Interviewer: The target is nicotine blue oxidoreductase (nboR) from Paenarthrobacter nicotinovorans: MGDTDLPCVTGVLLAAGAGKRLGRGPKALLPYRGRTLVEDAAETMLVGGCHEVVIVLGANAQAVCARANLEPYRIVVNHDWSSGMGSSYLAGDAAAHTKNHILVALVDQPGLSVTTVGRLLVSHRPGRISSAAYSSLDSPRVLRRGHPMVIDAGLRPAVASTVSGDAGARVFLRQKPWLVDLIDCSDESTGEDVDTVEQMYRLL

The starting binder is a nanobody: EVQLLESGGGEVQPGGSLRLSCAASGFTFSSYAISWYRQAPGKQREWVSEIQSQGSTSYAESVKGRFTISRDNAKNTLYLQMSSLRAEDTAVYYCAREEEYKGWFTDYFDIWGQGTLVTVKP

Where do they meet?

Designer: The structures are computed, and every statement about binding is inferred from them rather than measured. Numbering runs sequentially along each chain, not by an antibody scheme. The target's site combines arginines (Arg21, Arg144, Arg145, Arg170, Arg174), a hydrophobic patch (Met85, Val104, Leu106, Met149) and a loop from Ser164 to Gly168 that leads into a helix. The nanobody meets it with CDR2, CDR3 and some framework residues.

Interviewer: What does p.Glu99Met do, in CDR3?

Designer: The binder's Glu99 only grazes target Arg21. With methionine, computed binding is about the same, so the starting design stays. Met99 rests against target Glu198, and the glutamate probably contributes little that could be lost.

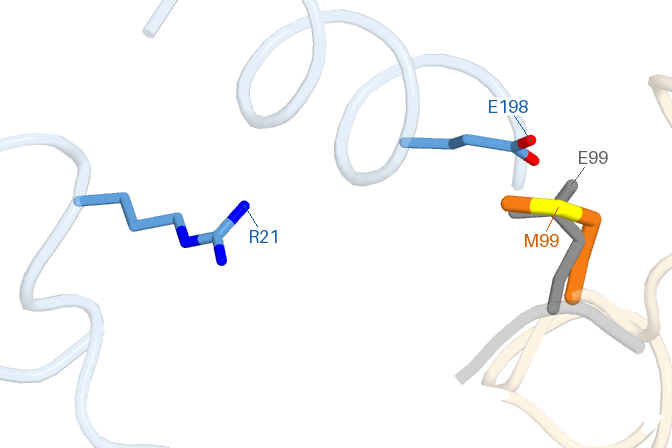
The change p.Glu99Met, with the old side chain gray, the new one orange, and target Arg21 and Glu198 blue. Here and below, any dashes link polar atoms that lie close in one sampled model; the text follows the consensus of the predictions, so the two can differ.

Interviewer: And p.Glu99Asn?

Designer: It replaces the same glutamate at the edge of target Arg21, and the prediction is again level. Asn99 just brushes target Arg170 and Asp195, apparently finding no strong partner.

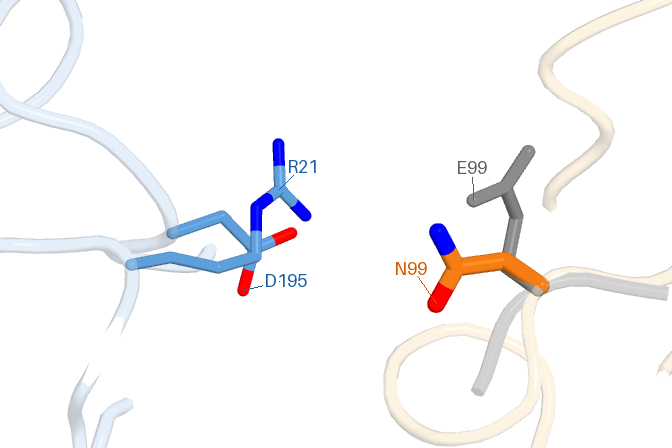
The change p.Glu99Asn, with target Arg21 and Asp195.

Interviewer: What about p.Thr106Trp, further along CDR3?

Designer: The binder's Thr106 lies against target Arg145. The change is expected to reduce affinity and is dropped. No reliable binding arrangement emerges, so there are no new contacts to read; the indole may simply be too bulky here.

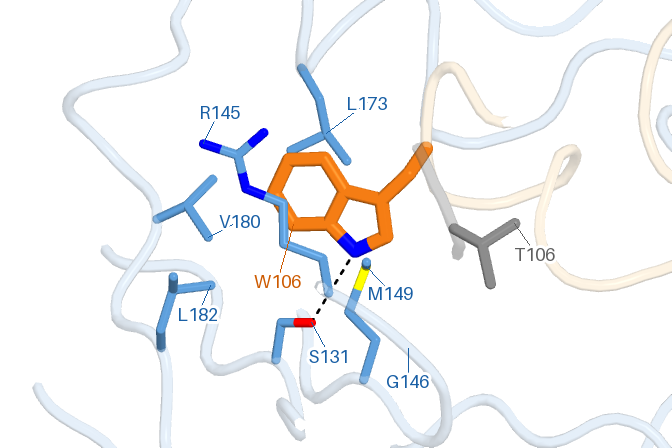
The change p.Thr106Trp, with target residues including Arg145, Met149 and Leu173.

Interviewer: How does p.Glu99Asp fare?

Designer: Once more the comparison is with Glu99, hardly in contact with target Arg21. Computed binding goes up, making this the best design so far. Asp99 forms a salt bridge with that arginine. Since neither the longer glutamate nor the similarly sized, neutral asparagine does so, the benefit probably needs both negative charge and short reach.

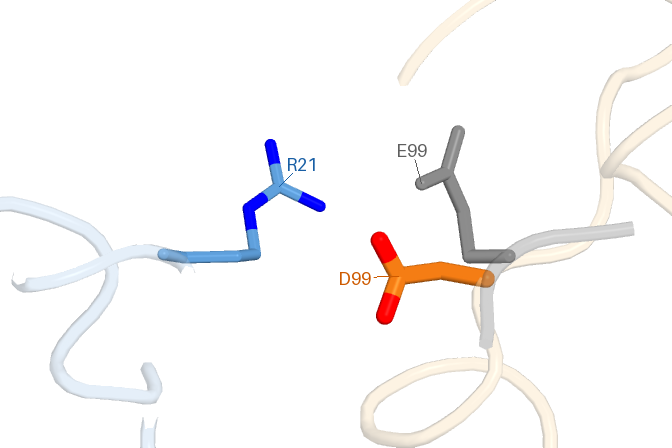
The change p.Glu99Asp, with target Arg21.

Interviewer: With Asp99 carried forward, what does p.Ser58His do in CDR2?

Designer: The binder's Ser58 sits against target Val171. Histidine comes out about even in the prediction and is not kept. It touches the same valine, seemingly adding bulk without a new interaction of its own.

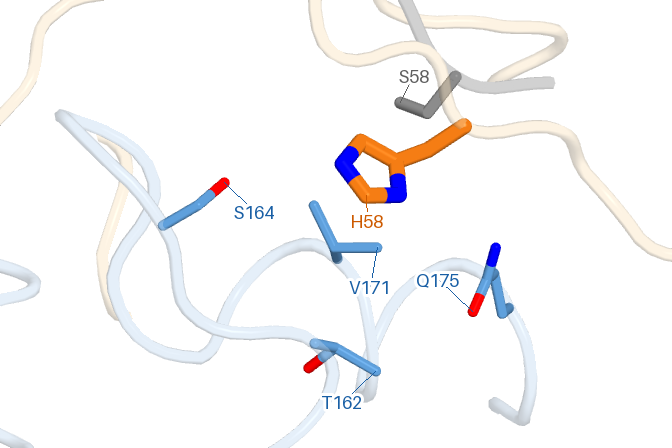
The change p.Ser58His, with target Thr162, Ser164, Val171 and Gln175.

Interviewer: And p.Phe105Trp, in CDR3?

Designer: The binder's Phe105 nestles among target Val104, Leu106, His147 and Met149, and its backbone hydrogen-bonds to target Arg145. Tryptophan comes out behind in the prediction. It keeps those packing partners and bonds to the backbone of target Gly146 instead of Arg145, while binder Glu100 and Tyr101 lose contact with target Met85. The larger ring may fit only by displacing the rest of the loop.

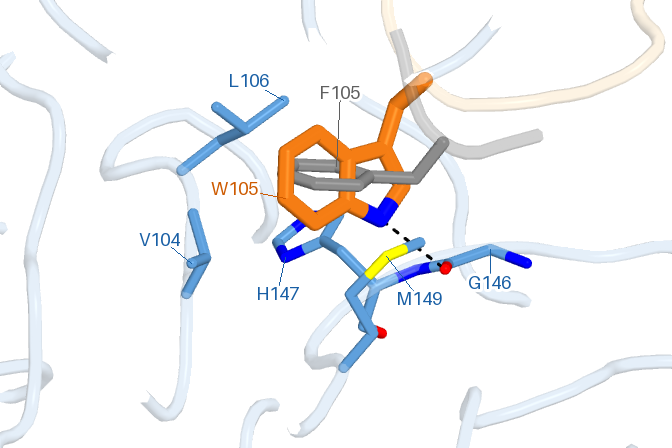
The change p.Phe105Trp, with target Val104, Leu106, Gly146, His147 and Met149.

Interviewer: What about p.Phe105Tyr?

Designer: It starts from the same phenylalanine in the hydrophobic patch. Predicted affinity holds roughly steady, and Phe105 stays. The binder shifts, however: Tyr105 lies against target Arg145, with a backbone hydrogen bond to target Arg174. The hydroxyl may suit the patch poorly, with new contacts elsewhere compensating. Similar outcomes can conceal different interfaces.

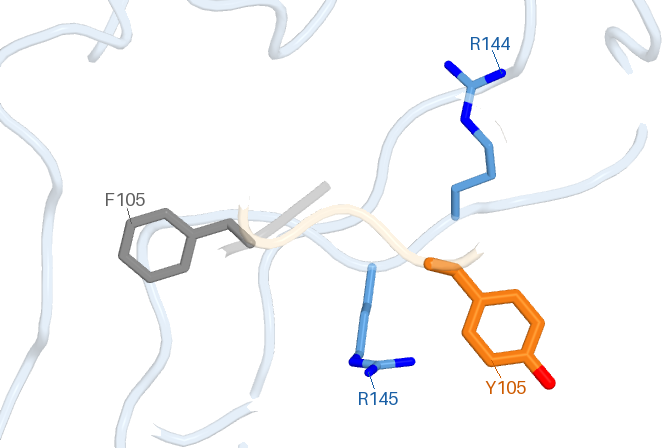
The change p.Phe105Tyr, with the old binder laid onto the new pose beside target Arg144 and Arg145.

Interviewer: What happens with p.Ser58Tyr?

Designer: The serine's contact is still target Val171. This change is expected to enhance affinity, and it joins Asp99 in the best design so far. Tyr58 keeps the valine contact and adds a hydrogen bond to target Ser164, while binder Tyr101 gains contact with target Asp108. Tyrosine's length probably lets it reach a partner that serine and histidine miss.

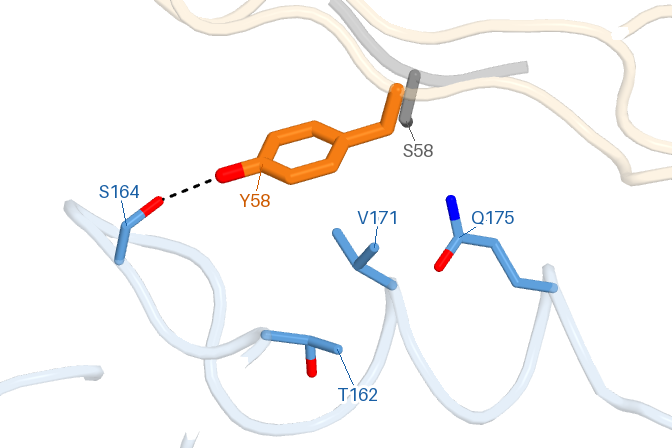
The change p.Ser58Tyr, with target Thr162, Ser164, Val171 and Gln175.

Interviewer: How does a trial pairing p.Gln52Lys with p.Trp104Asp turn out?

Designer: In CDR2, Gln52 hydrogen-bonds to target Ser164. In CDR3, Trp104 spreads across target Met85, Tyr89, Val104, Leu106, Met149, Gly168 and Ala169. Computed binding goes down sharply, and neither change is kept. The model gives no dependable placement for the binder. Lysine near an arginine-rich surface could be unfavorable, as could losing the indole's packing, but this trial cannot separate them.

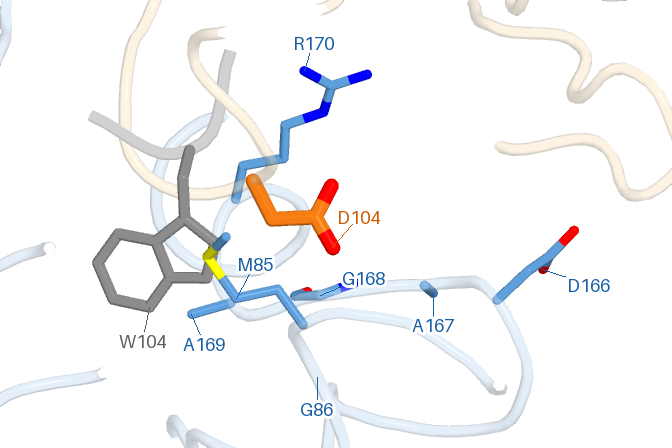
The change p.Trp104Asp, with target residues including Met85, Gly168, Ala169 and Arg170.

Interviewer: And p.Gln52Gly together with p.Trp104Leu?

Designer: The same bond to target Ser164 and the same broad tryptophan contacts are at stake. The pair roughly ties in the prediction, leaving the best design so far unchanged. In a shifted pose, Gly52 skims target Asp166, while Leu104 touches target Met85, Tyr89 and Ala169 and makes a backbone-to-backbone hydrogen bond with target Arg170. The rearrangement may offset what is lost, though neither change can be judged alone.

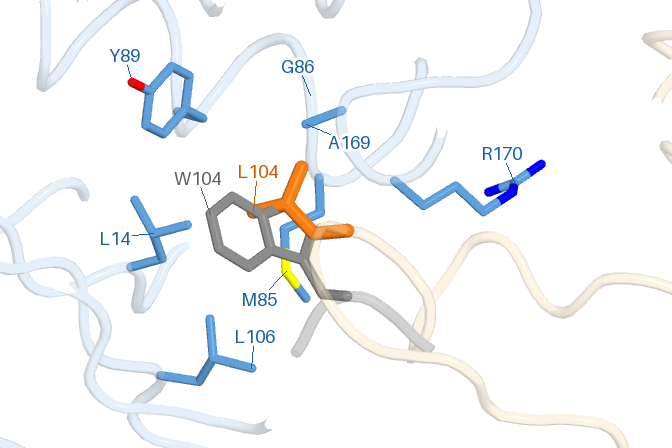
The change p.Trp104Leu, with target residues including Met85, Tyr89, Ala169 and Arg170.

Interviewer: What does p.Trp104Glu do?

Designer: It removes the indole that spans the hydrophobic patch and target Gly168 and Ala169. The variant comes out far ahead in the prediction and becomes the best design so far. Glu104 still touches target Met85, but now forms a salt bridge with target Arg170 and hydrogen bonds to the backbone of Gly168 and Ala169. Binder Ala33 and Gln52 also gain contacts with target Asp166.

A helix begins here on the target, and the exposed backbone NH groups at such a spot suit a carboxylate, which probably explains the gain. Aspartate may be too short to do likewise, or its trial may have been spoiled by Lys52.

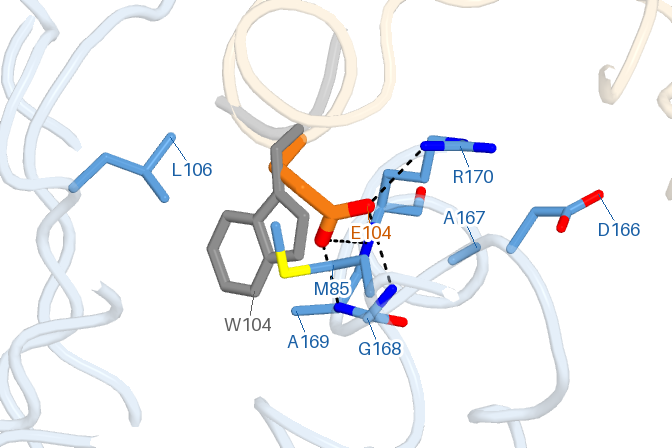
The change p.Trp104Glu, with target residues including Met85, Asp166, Gly168, Ala169 and Arg170.

Interviewer: What about p.Ala33Tyr combined with p.Glu104Trp?

Designer: In CDR1, Ala33 touches target Asp166 and bonds to it through its backbone, while Glu104 holds target Arg170 and the start of its helix. The pair is expected to reduce affinity greatly and is discarded. No trustworthy pose results. Restoring tryptophan undoes a large predicted gain, but the earlier design with Trp104 and Ala33 does have a defined pose, so Tyr33 probably adds harm, perhaps by crowding the target loop.

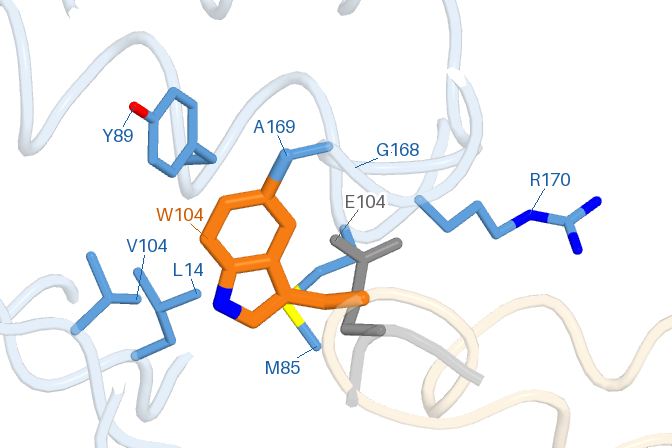
The change p.Glu104Trp, with target residues including Met85, Tyr89, Ala169 and Arg170.

Interviewer: How does p.Glu50Tyr fare, in CDR2?

Designer: The binder's Glu50 forms salt bridges with target Arg170 and Arg174. With tyrosine, computed binding goes down, so glutamate stays. The binder moves, and Tyr50 leans on target Arg170 and Val171. New hydrogen bonds appear elsewhere, but apparently do not make up for the lost charge pairing.

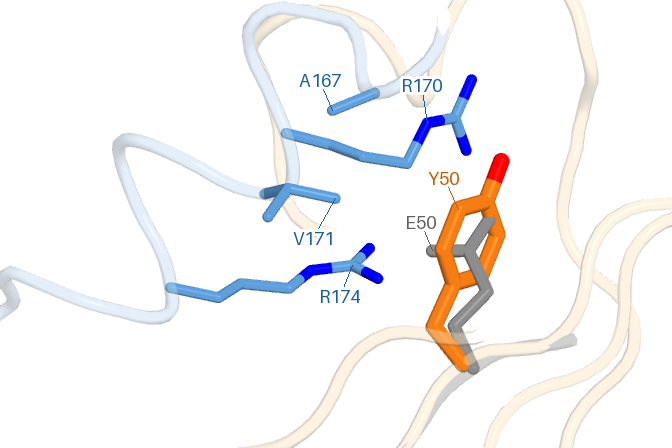
The change p.Glu50Tyr, with the old binder laid onto the new pose beside target Ala167, Arg170, Val171 and Arg174.

Interviewer: And p.Phe109Gln, in CDR3?

Designer: The binder's Phe109 has only glancing contact with target Arg174. Predicted affinity is essentially unchanged, and phenylalanine is retained. Gln109 makes equally slight contact with that arginine, suggesting a peripheral position.

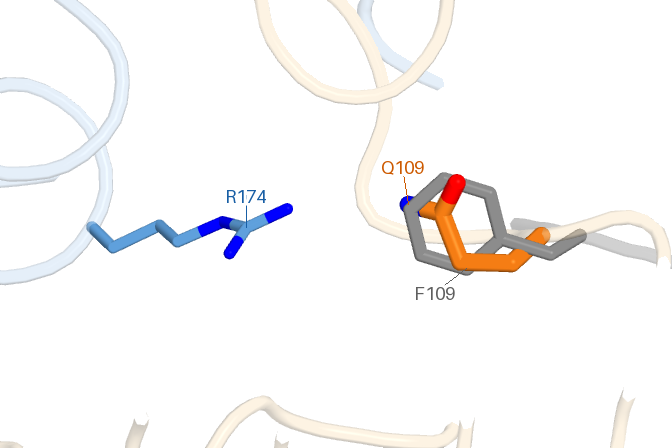
The change p.Phe109Gln, with target Arg174.

Interviewer: Which design is best overall?

Designer: The one carrying p.Ser58Tyr, p.Glu99Asp and p.Trp104Glu, which comes out far ahead of the start in the prediction, with a confidently modelled interface. Its sequence is: EVQLLESGGGEVQPGGSLRLSCAASGFTFSSYAISWYRQAPGKQREWVSEIQSQGSTYYAESVKGRFTISRDNAKNTLYLQMSSLRAEDTAVYYCAREDEYKGEFTDYFDIWGQGTLVTVKP

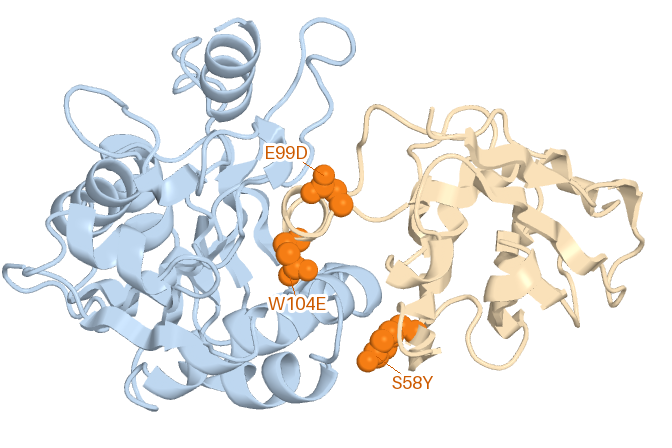
The whole final complex, with the target pale blue, the binder pale orange, and the side chains that differ from the start as orange spheres.

Interviewer: What does this target want from a binder?

Designer: The predictions chiefly favor well-placed acidic side chains facing its arginines. Binder Glu104 pairs with target Arg170 and the nearby backbone, Asp99 with target Arg21, and Glu50 with target Arg170 and Arg174. Binder Glu98 and Asp107 add salt bridges, though no trial varies them. The predictions also favor phenylalanine at binder position 105 for the hydrophobic patch, with tyrosine level in a different pose, and tyrosine at 58 to span target Val171 and Ser164.

They argue against tryptophan at binder positions 105 or 106, against trading the charge at 50 or 104 for an aromatic ring, against combining Lys52 with Asp104, and probably against bulk at 33. At this modelled site, a side chain with suitable charge and reach can be worth more than a larger one covering more surface.